# Substitutions in a nanobody directed at an MqsR family toxin

Target, a bacterial type II toxin-antitoxin system MqsR family toxin: MEKRKPHYGLDALKMLLLHESTRIVTRSGRLGAAMLGYFDDEAMVSRVIRLVPREFYKSMTTYGNSRIWQDVYRTKDGNVGIYVKLQKSLDGKGVIISFKPLDEEVV

Starting binder, a 126-residue nanobody: QVQLQESGGGLVQAGGSLRLSCAASGNDFSRYIFGWYRQAPGKERELVASITRYGRGAYADSVKGRFTISRDNAKNTVYLQMNSLKPEDTAVYYCAAVENDDDDDDYDYDDANLYWGQGTQVTVSS

Backbone model:
């Protein structure tokens, strides 16, 4: 399922993501981020906390679980587009699910 | 629910210090993660610092080493100690609170567990 408004408050996600004890960064997120030159979790988080509401793209459920929503943002670093997918975990942590290059030009 | 009120803002010269306070009223102060945001005129609101329920702070790169967030659970108060202030720190500063509880019950649910104060002005003159 998809919807055109965020499931999570962006500012709430940022507060959770800022501290290592309340965040999770997935292996997929780290691998994608490395392609963009973001080589540790703190570098990824520093970019994510600069997201703004107008960069929201969509919210979507996972294929296997329609109760878990993931919020997608599209942003950029210079001319390079970045796809960011965020959620909360069941125990209330902020999660970076994806942080990877967009395959299209972001203007 | 929690209600937040900031204080301690004002005018200060560059290189100076200020200490902001955020008084929280309502239930369960110890369950919240708190943070400080700021918004300068014409700019997006930005997260400056957050503090876990157990008192560990984390900081945006722009303020790391200069600002310290702390909490006093006995006084239901969160603080932001701001040192080495720069004109770029000029903004309205907002206290915010969030529960890191699960909220997986609601299709259209937004950020209903995020609470804001009214803001306090900090002006740093050169």
């Amino acid at each position: 399922m998809e919807k055109r408004k965020p499931h999570y408050g962006l500012d709430a996600l940022k507060m959770l993501l800022l501290h290592e004890s309340t965040r999770i960064v997935t292996r997929s997120g780290r691998l994608g981020a490395a392609m963009l030159g973001y080589f540790d979790d703190e570098a990824m988080v520093s970019r994510v906390i600069r997201l703004v509401p107008r960069e929201f793209y969509k919210s979507m459920t996972t294929y296997g679980n329609s109760r878990i929503w993931q919020d997608v943002y599209r942003t950029k670093d210079g001319n390079v587009g970045i796809y960011v997918k965020l959620q909360k975990s069941l125990d209330g942590k902020g999660v970076i699910i994806s942080f990877k290059p967009l395959d299209e030009e972001v203007v | 629910q929690v209600q937040l009120q900031e204080s301690g803002g004002g005018l200060v010269q560059a290189g100076g210090s200020l200490r902001l306070s955020c008084a929280a009223s309502g239930n369960d102060f110890s369950r919240y993660i708190f943070g400080w945001y700021r918004q300068a005129p014409g700019k997006e609101r930005e997260l400056v610092a957050s503090i876990t329920r157990y008192g560990r702070g984390a900081y945006a790169d722009s303020v790391k080493g200069r600002f310290t967030i702390s909490r006093d659970n006995a006084k239901n108060t969160v603080y932001l100690q701001m040192n080495s202030l720069k004109p770029e720190d000029t903004a309205v500063y907002y206290c915010a609170a969030v529960e890191n509880d699960d909220d997986d019950d609601d299709y259209d649910y937004d950020d209903a567990n995020l609470y804001w104060g009214q803001g306090t002005q900090v002006t740093v003159s050169s």

The site centered on a helical stretch of the target bearing Asp11, Met15, Leu18 and His19. Binder framework residues Tyr37 and Leu47 covered target Met15, while binder Arg45 and Glu44 formed salt bridges with target Asp11 and Arg54, respectively. Of the binder's three variable loops, CDR1 met target Thr22, CDR2 met His19, and CDR3 reached toward the target's Leu90 loop.

Numbering is sequential along each chain and follows no antibody scheme. All structures and binding effects were computed, and none has been tested at the bench. Each mutant was compared with the parent sequence, meaning the best design up to that point.

## p.Ile33Glu, p.Ser50Arg, p.Tyr59Leu and p.Asp102Ser

Binder Ile33 rested on target Thr22, while Ser50, Tyr59 and Asp102 made only glancing contacts. What this mutant did to predicted binding was reduce it sharply. No reliable pose emerged, possibly because the new charges suited the nonpolar surface around target Met15 poorly.

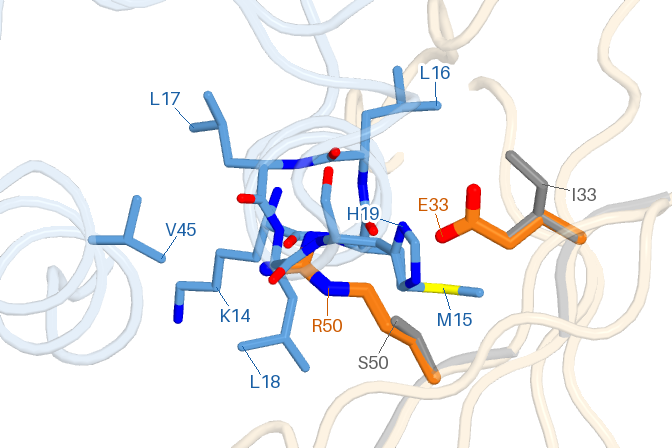
Binder p.Ser50Arg and p.Ile33Glu are overlaid on the parent pose near target Met15 and Leu18, with old side chains gray, new ones orange and target residues blue. These views use one predicted model apiece and draw its polar contacts as dashes; the text goes by what most predictions agree on, which may be fewer bonds.

## p.Arg56Lys, p.Asn100Tyr and p.Tyr109Asp

Binder Arg56 lay against target His19, Asn100 brushed target Leu16 and Gly92, and Tyr109 skimmed the target's N-terminal segment. What happened to modeled binding was that it went down. Binder Lys56 formed a salt bridge with target Glu20, and Tyr100 met target Leu16, Thr22 and Gly92 while hydrogen bonding to the Asp91 backbone. These apparently favorable contacts did not explain the loss.

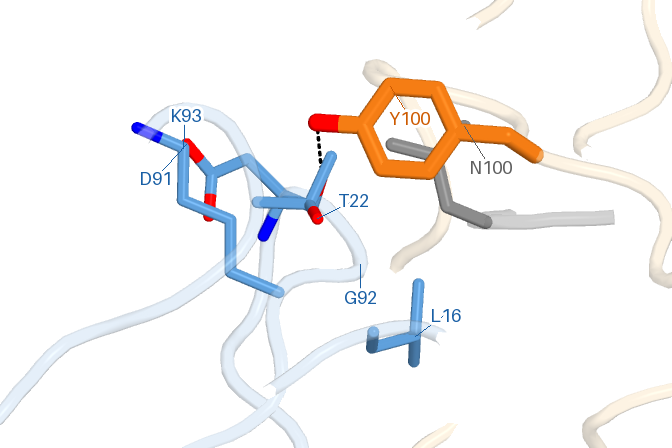
Binder p.Asn100Tyr is shown with target Leu16, Thr22, Asp91 and Gly92.

## p.Ile33Val, p.Gly57Phe and p.Asp102Arg

Binder Ile33 contacted target Thr22, while Gly57 and Asp102 grazed target His19 and Leu90, respectively. The model suggested that these substitutions left affinity far lower than before. With no dependable pose, the cause remained unclear.

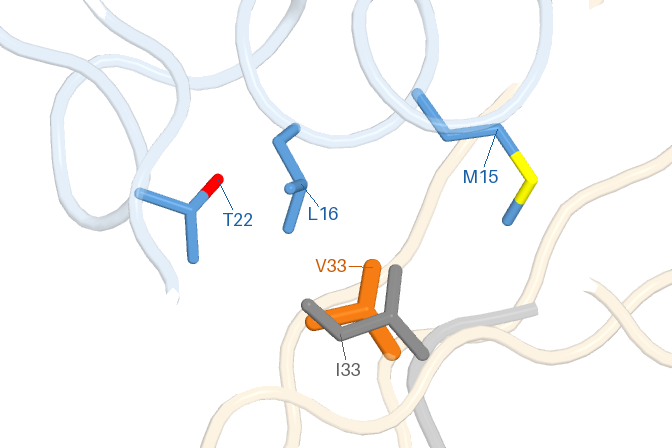
Binder p.Ile33Val is shown with target Met15, Leu16 and Thr22.

## p.Gly35Asp, p.Tyr109Leu and p.Asp111Ser

Binder Gly35 lightly touched target Met15, Tyr109 the target's N-terminal segment, and Asp111 target Gly9 and Ala12. According to the model, this mutant greatly weakened the interface. The binder could not be placed with confidence. Position 35 may have had little room for a side chain.

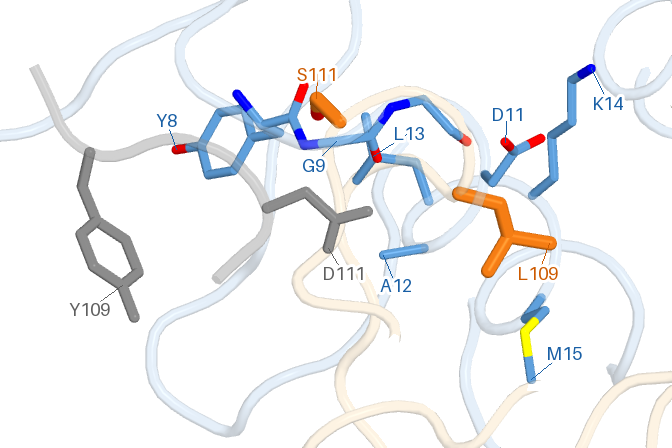
Binder p.Tyr109Leu and p.Asp111Ser are overlaid on the parent pose near target Tyr8, Gly9 and Ala12.

## p.Ile33Leu, p.Gly35Asn, p.Ser50Trp and p.Tyr107Arg

Binder Ile33 sat on target Thr22, Gly35 and Ser50 bordered target Met15, and Tyr107 brushed target His7. The thing to know about this mutant is that it severely weakened the predicted interaction. It found no convincing pose, perhaps because larger side chains crowded the target helix.

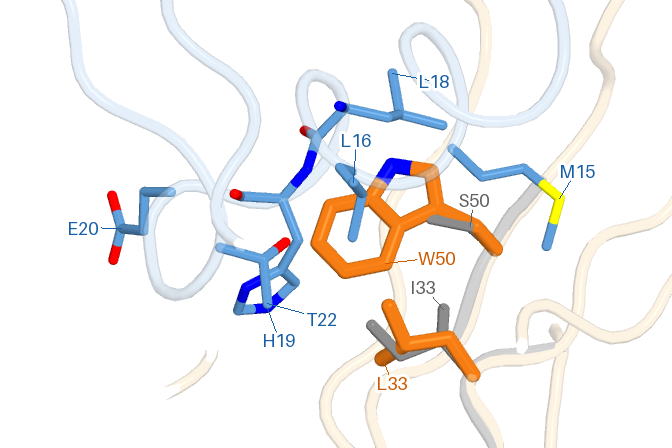
Binder p.Ser50Trp and p.Ile33Leu are overlaid on the parent pose near target Met15, His19 and Thr22.

## p.Arg56Thr, p.Asp104Leu and p.Tyr107Trp

Binder Arg56 leaned on target His19, Asp104 had no steady partner, and Tyr107 grazed target His7. This mutant was predicted to be a far worse binder than the parent sequence. Binder Leu104 and Trp107 reached target Leu90 and Lys88, respectively. Binder Thr56 nearly lost target His19, but Ser50 picked it up, so the contacts offered no clear explanation.

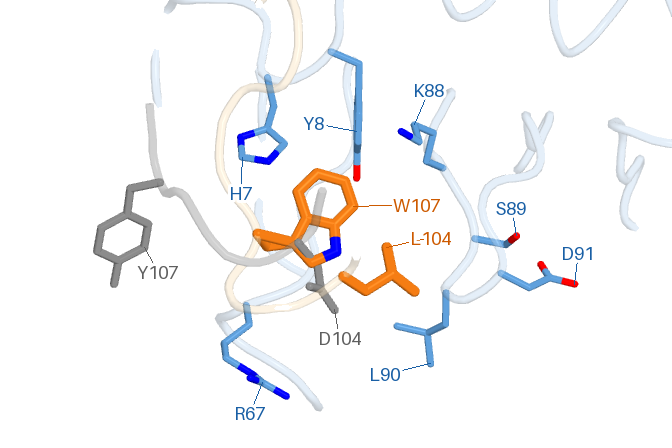
Binder p.Tyr107Trp and p.Asp104Leu are shown near target Lys88 and Leu90, with the parent overlaid on the new pose.

## p.Val98Leu, p.Asn100Tyr and p.Ala112Leu

Binder Val98 rested on target Met15, Asn100 skimmed target Leu16, Thr22, Asp91 and Gly92, and Ala112 had no lasting contact. What these substitutions did to predicted binding was improve it, and the mutant became the parent sequence.

Binder Leu98 met target Leu16, while Tyr100 lay against target Gly92 and hydrogen bonded to the Asp91 backbone. Binder Leu112 settled among target Tyr8, Ala12, Leu13 and Lys88. Burying more nonpolar surface probably helped, although no single substitution could be credited.

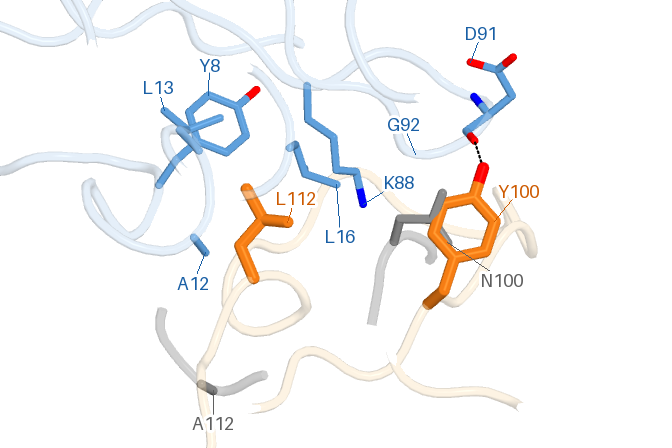
Binder p.Asn100Tyr and p.Ala112Leu are shown with target Tyr8, Ala12, Leu13, Asp91 and Gly92.

## p.Gly35Pro, p.Ser50Met and p.Leu98Pro

Binder Gly35 and Ser50 lay at the edge of target Met15, and Leu98 contacted target Leu16. With this mutant, computed binding went down. The binder adopted a different pose, with Pro35 on target Leu31 and Met50 on target Met35. Proline restricts the backbone and lacks an amide hydrogen, so it may have distorted the original binding face.

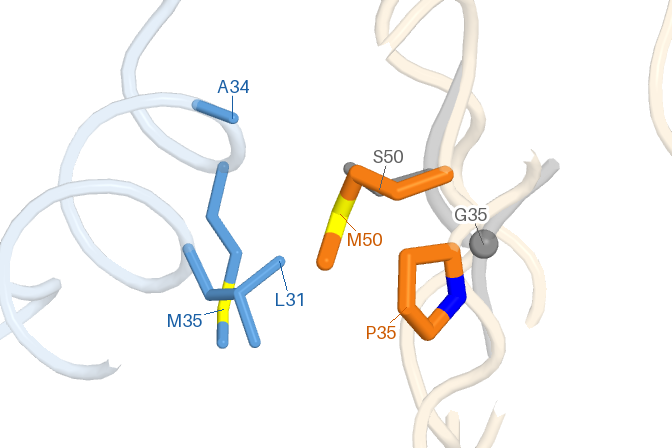
Binder p.Ser50Met and p.Gly35Pro are shown near target Leu31 and Met35, with the parent overlaid on the new pose.

## p.Ser50Trp, p.Arg56Ser and p.Leu98Trp

Binder Ser50 skimmed the target helix, Arg56 met target His19, and Leu98 met target Leu16. The model suggested that this mutant left affinity much lower than before. No trustworthy pose remained, plausibly because the tryptophans were too bulky to fit against the helix.

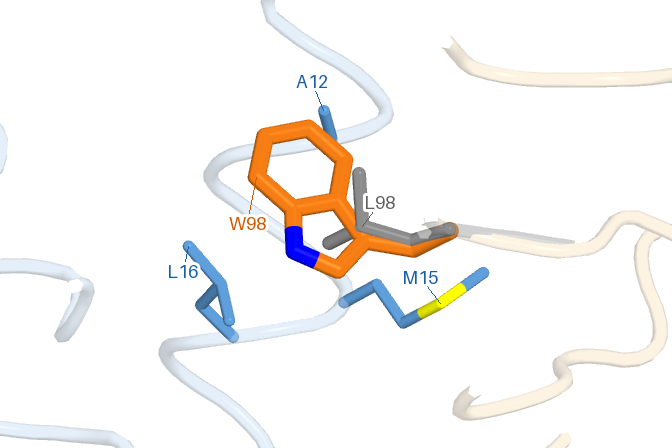
Binder p.Leu98Trp is overlaid on the parent pose near target Ala12, Met15 and Leu16.

## p.Asp104Gly, p.Leu112Pro and p.Leu114Glu

Binder Asp104 had no steady partner, Leu112 occupied the patch around target Tyr8, and Leu114 covered target Asp11, Ala12 and Met15. The model said this mutant greatly weakened the interface. Binder Pro112 kept only faint contacts, and Tyr100 lost its hydrogen bond. Binder Glu114 held only target Ala12, bonding to its backbone. Lost nonpolar packing and a negative charge near target Asp11 were likely costs.

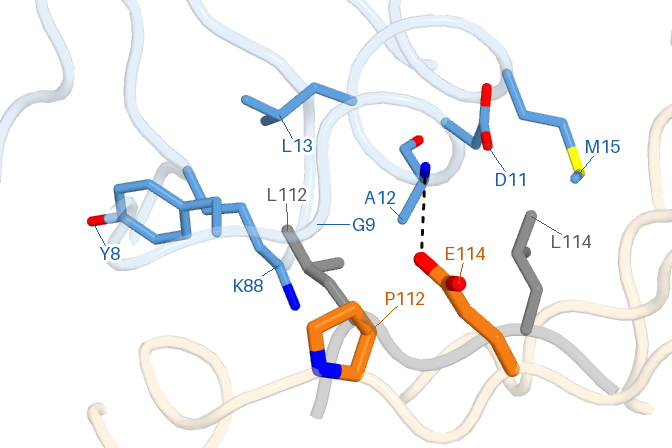
Binder p.Leu112Pro and p.Leu114Glu are shown with target Tyr8, Asp11, Ala12 and Met15.

## p.Thr52Asp, p.Tyr54Lys, p.Arg56Lys and p.Glu99Tyr

Binder Thr52 and Arg56 both lay against target His19, while Tyr54 and Glu99 had no stable contacts. The thing to know here is that the predicted interaction strengthened, and all four substitutions entered the parent sequence.

Binder Asp52 kept target His19 and added a hydrogen bond to target Ser21, whose hydroxyl suits a carboxylate. Binder Lys56 made a backbone hydrogen bond to target His19, while Lys54 and Tyr99 remained unengaged. Elsewhere, binder Asp108 formed a salt bridge with target Arg67, and Leu112 bonded backbone to backbone with target Gly9. The added polar contacts may together have accounted for the gain.

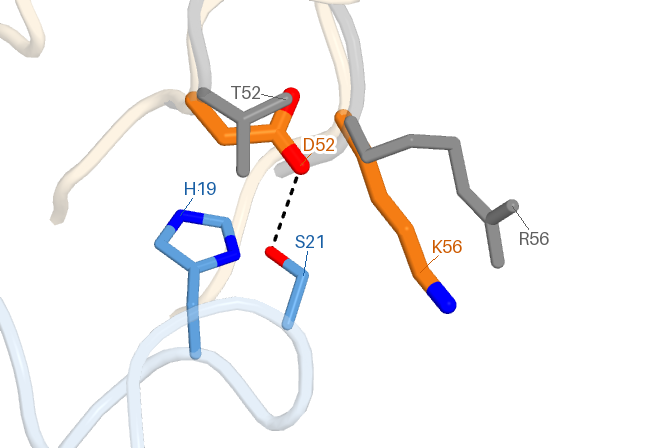
Binder p.Thr52Asp and p.Arg56Lys are shown with target His19 and Ser21.

## p.Lys56Ile, p.Gly57Lys, p.Asp104Leu and p.Tyr107Glu

Binder Lys56 bonded to target His19, which Gly57 brushed. Binder Asp104 grazed target Leu90, and Tyr107 by now engaged target Ile68, Ser89 and Leu90. The mutant was predicted to be about as good a binder as the parent sequence, which was retained. Binder Ile56 lost the hydrogen bond and Glu107 disengaged, while Leu104 reached target Gly92. The lost contacts were presumably dispensable or offset by new packing.

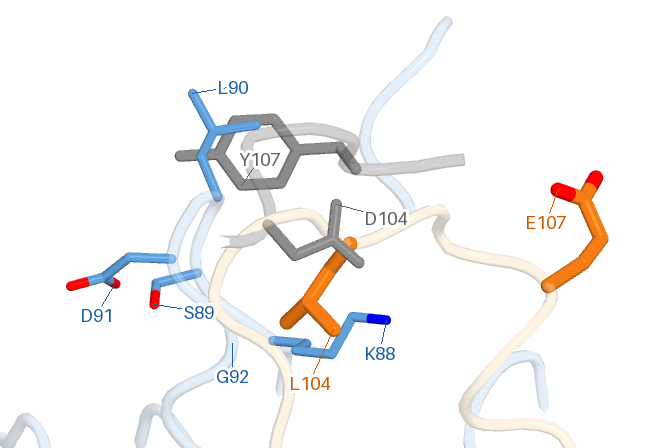
Binder p.Tyr107Glu and p.Asp104Leu are shown near target Ser89, Leu90 and Gly92, with the parent overlaid on the new pose.

## p.Tyr100Asn, p.Asp101His and p.Leu112Ile

Binder Tyr100 covered target Leu16, Thr22 and Gly92, Asp101 brushed target Asp91, and Leu112 filled the target's Tyr8 patch. What this mutant did to predicted binding was essentially nothing, and it was not kept. Binder Asn100 retained only target Gly92, His101 had no steady contact, and Ile112 preserved most of leucine's packing. The ring at position 100 therefore seemed nonessential here.

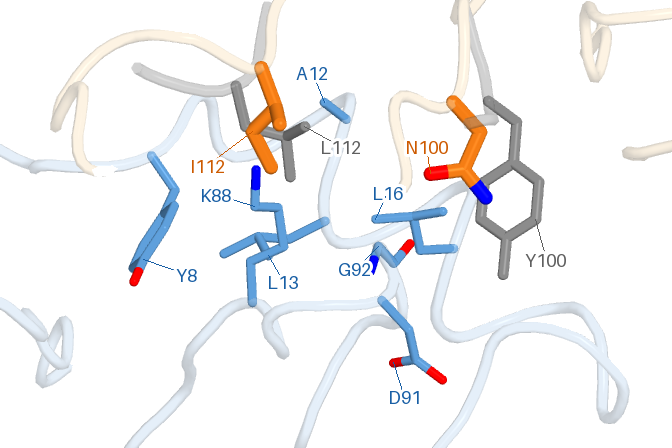
Binder p.Leu112Ile and p.Tyr100Asn are shown with target Tyr8, Ala12, Leu16 and Gly92.

## p.Asp52Trp, p.Gly57Thr, p.Asp108Glu and p.Leu114Glu

Binder Asp52 bonded to target Ser21, Gly57 grazed target His19, Asp108 paired with target Arg67, and Leu114 covered target Asp11, Ala12 and Met15. What happened to modeled binding was that it fell steeply. No reliable pose was found. Bulk beside target His19 and repulsion from target Asp11 were both plausible causes.

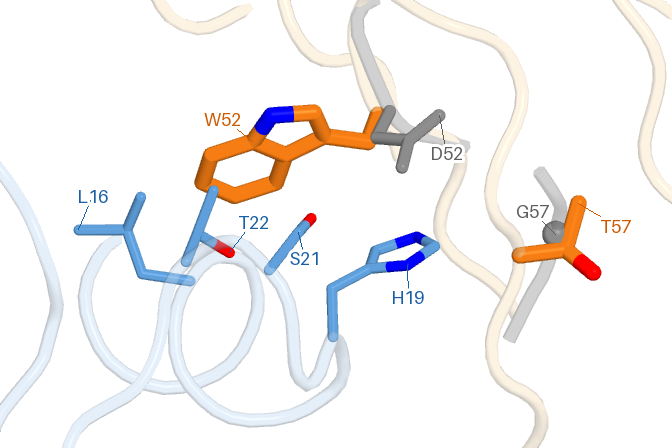
Binder p.Asp52Trp and p.Gly57Thr are overlaid on the parent pose near target His19 and Ser21.

## p.Phe34Val, p.Tyr107Asp and p.Tyr109Asp

Binder Phe34 and Tyr109 lightly touched target Met15 and Lys88, respectively. Binder Tyr107 lay on target Ile68, Ser89 and Leu90, bonding to the Leu90 backbone. The model suggested that this mutant left affinity higher than before, so it became the parent sequence.

Neither new aspartate held a steady contact, and binder Val34 still only grazed target Met15. Binder Leu47 and Leu98 gained packing on that methionine, and Ser50 on target His19, while other contacts, including the bridge to target Arg67, disappeared. Better seating on the helix may have outweighed the losses.

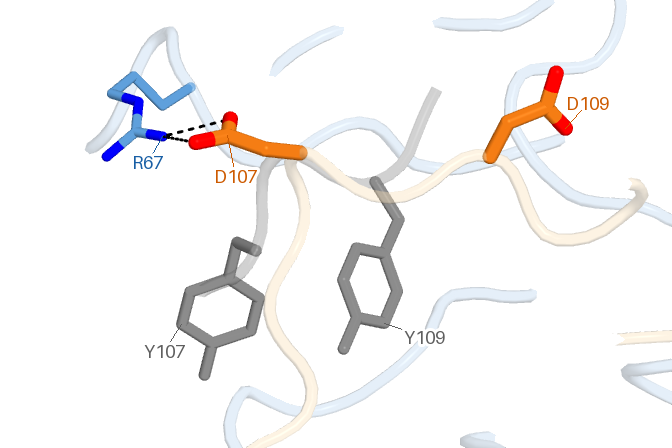
Binder p.Tyr107Asp and p.Tyr109Asp are shown with target Arg67, with the parent overlaid on the new pose.

## p.Asp102Glu, p.Asp110Ser and p.Asp111Arg

Binder Asp110 formed a salt bridge with target Lys88, while Asp102 and Asp111 skimmed target Asp91 and Gly9, respectively. The model said this mutant left the interface about as strong, and the parent sequence stood. Binder Glu102 remained marginal, while Ser110 and Arg111 hydrogen bonded to target His7. Those bonds may have balanced the lost salt bridge and the arginine's approach to positively charged target Lys3.

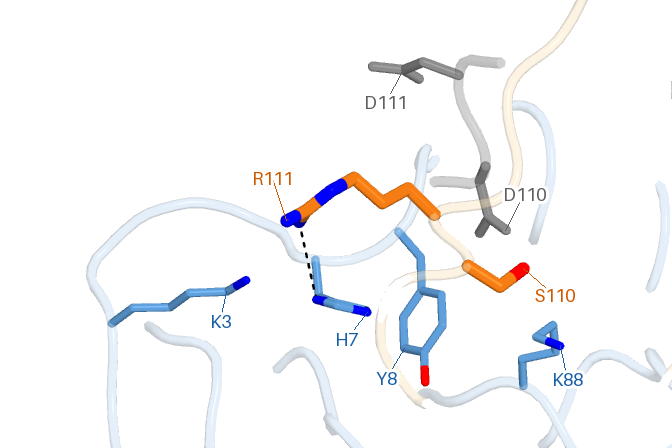
Binder p.Asp110Ser and p.Asp111Arg are shown near target Lys3, His7 and Lys88, with the parent overlaid on the new pose.

## p.Leu98Trp, p.Asp102Arg, p.Asp104Lys and p.Asp106Trp

Binder Leu98 spanned target Ala12, Met15 and Leu16, while the three aspartates brushed the target between Lys88 and Gly92. The thing to know about this mutant is that it greatly weakened the computed interaction. Binder Trp106 spread across that stretch, but Trp98 kept only target Ala12, and Asp52 lost its bond to target Ser21. Peripheral packing apparently could not make up for a disturbed fit on the helix.

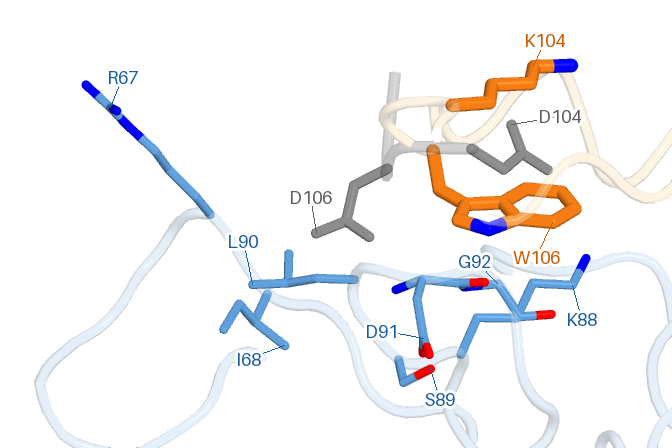
Binder p.Asp106Trp and p.Asp104Lys are shown with target Lys88, Leu90, Asp91 and Gly92.

## p.Ser50Thr, p.Ala58Ser and p.Leu114Trp

Binder Ser50 hydrogen bonded to target His19, Ala58 touched target Leu18, and Leu114 covered target Asp11 and Ala12. This mutant was predicted to be a far worse binder than the parent sequence. Binder Thr50 and Ser58 both bonded to target His19, and Trp114 reached target Met15. However, binder Leu47, Asp52 and Leu98 lost contacts with target Met15, Ser21 and Ala12, respectively, suggesting that the larger side chains displaced their neighbors.

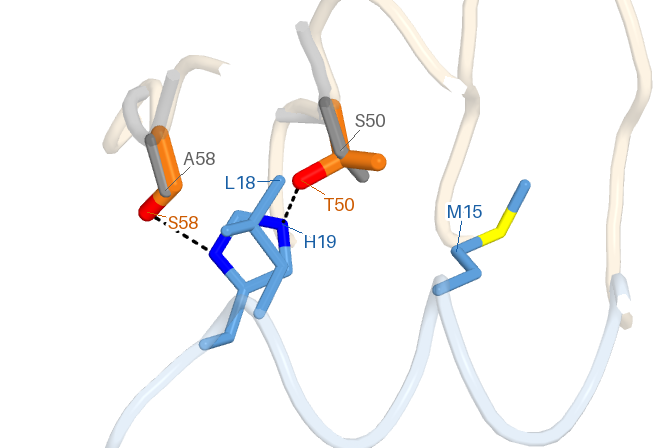
Binder p.Ser50Thr and p.Ala58Ser are shown with target Met15, Leu18 and His19.

## The final design

The best design overall was: QVQLQESGGGLVQAGGSLRLSCAASGNDFSRYIVGWYRQAPGKERELVASIDRKGKGAYADSVKGRFTISRDNAKNTVYLQMNSLKPEDTAVYYCAALYYDDDDDDDDDDDLNLYWGQGTQVTVSS

It carried p.Phe34Val, p.Thr52Asp, p.Tyr54Lys, p.Arg56Lys, p.Val98Leu, p.Glu99Tyr, p.Asn100Tyr, p.Tyr107Asp, p.Tyr109Asp and p.Ala112Leu. Its predicted binding was far better than the starting binder's, and its interface was modeled with confidence. The substitutions at positions 56, 100 and 109 had lowered predicted binding when tried together earlier, a sign that context mattered.

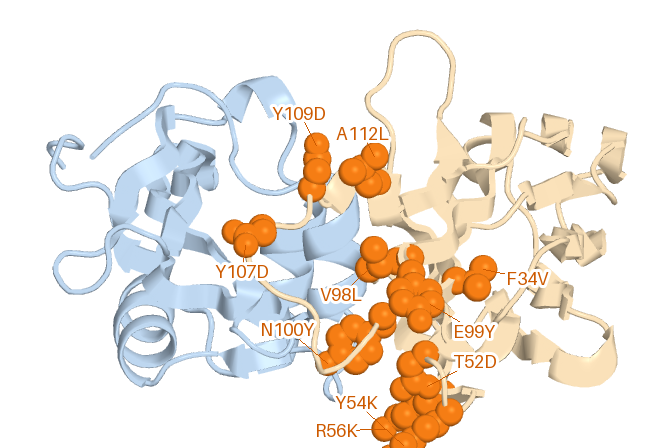
The final complex is shown with the target pale blue, the binder pale orange and side chains that differ from the start as orange spheres.

## What this target wants from a binder

The predictions favored close nonpolar packing on target Ala12, Met15, Leu16 and Leu18, supplied by binder Tyr37, Leu47, Ala58, Leu98, Tyr100 and Leu114. Leucine or isoleucine suited binder position 112, although it was not among the final design's main contacts.

Around that core, they favored small polar side chains, binder Ser50 and Asp52, facing target His19 and Ser21. Binder Glu44, Arg45 and Asp61, never varied, paired with target Arg54, Asp11 and Ser46, respectively. The salt bridge from binder Asp110 to target Lys88 appeared replaceable, as did binder tyrosines at 100 and 107.

The predictions disfavored mutants that replaced binder Ile33 or Gly35, enlarged Ser50, or introduced tryptophan at 52, 98 or 114, proline at 98 or 112, or glutamate at 114. Because substitutions always came in groups, each warning remains an inference. Overall, the predictions favored preserving the fit on the target helix over adding contacts at its edges.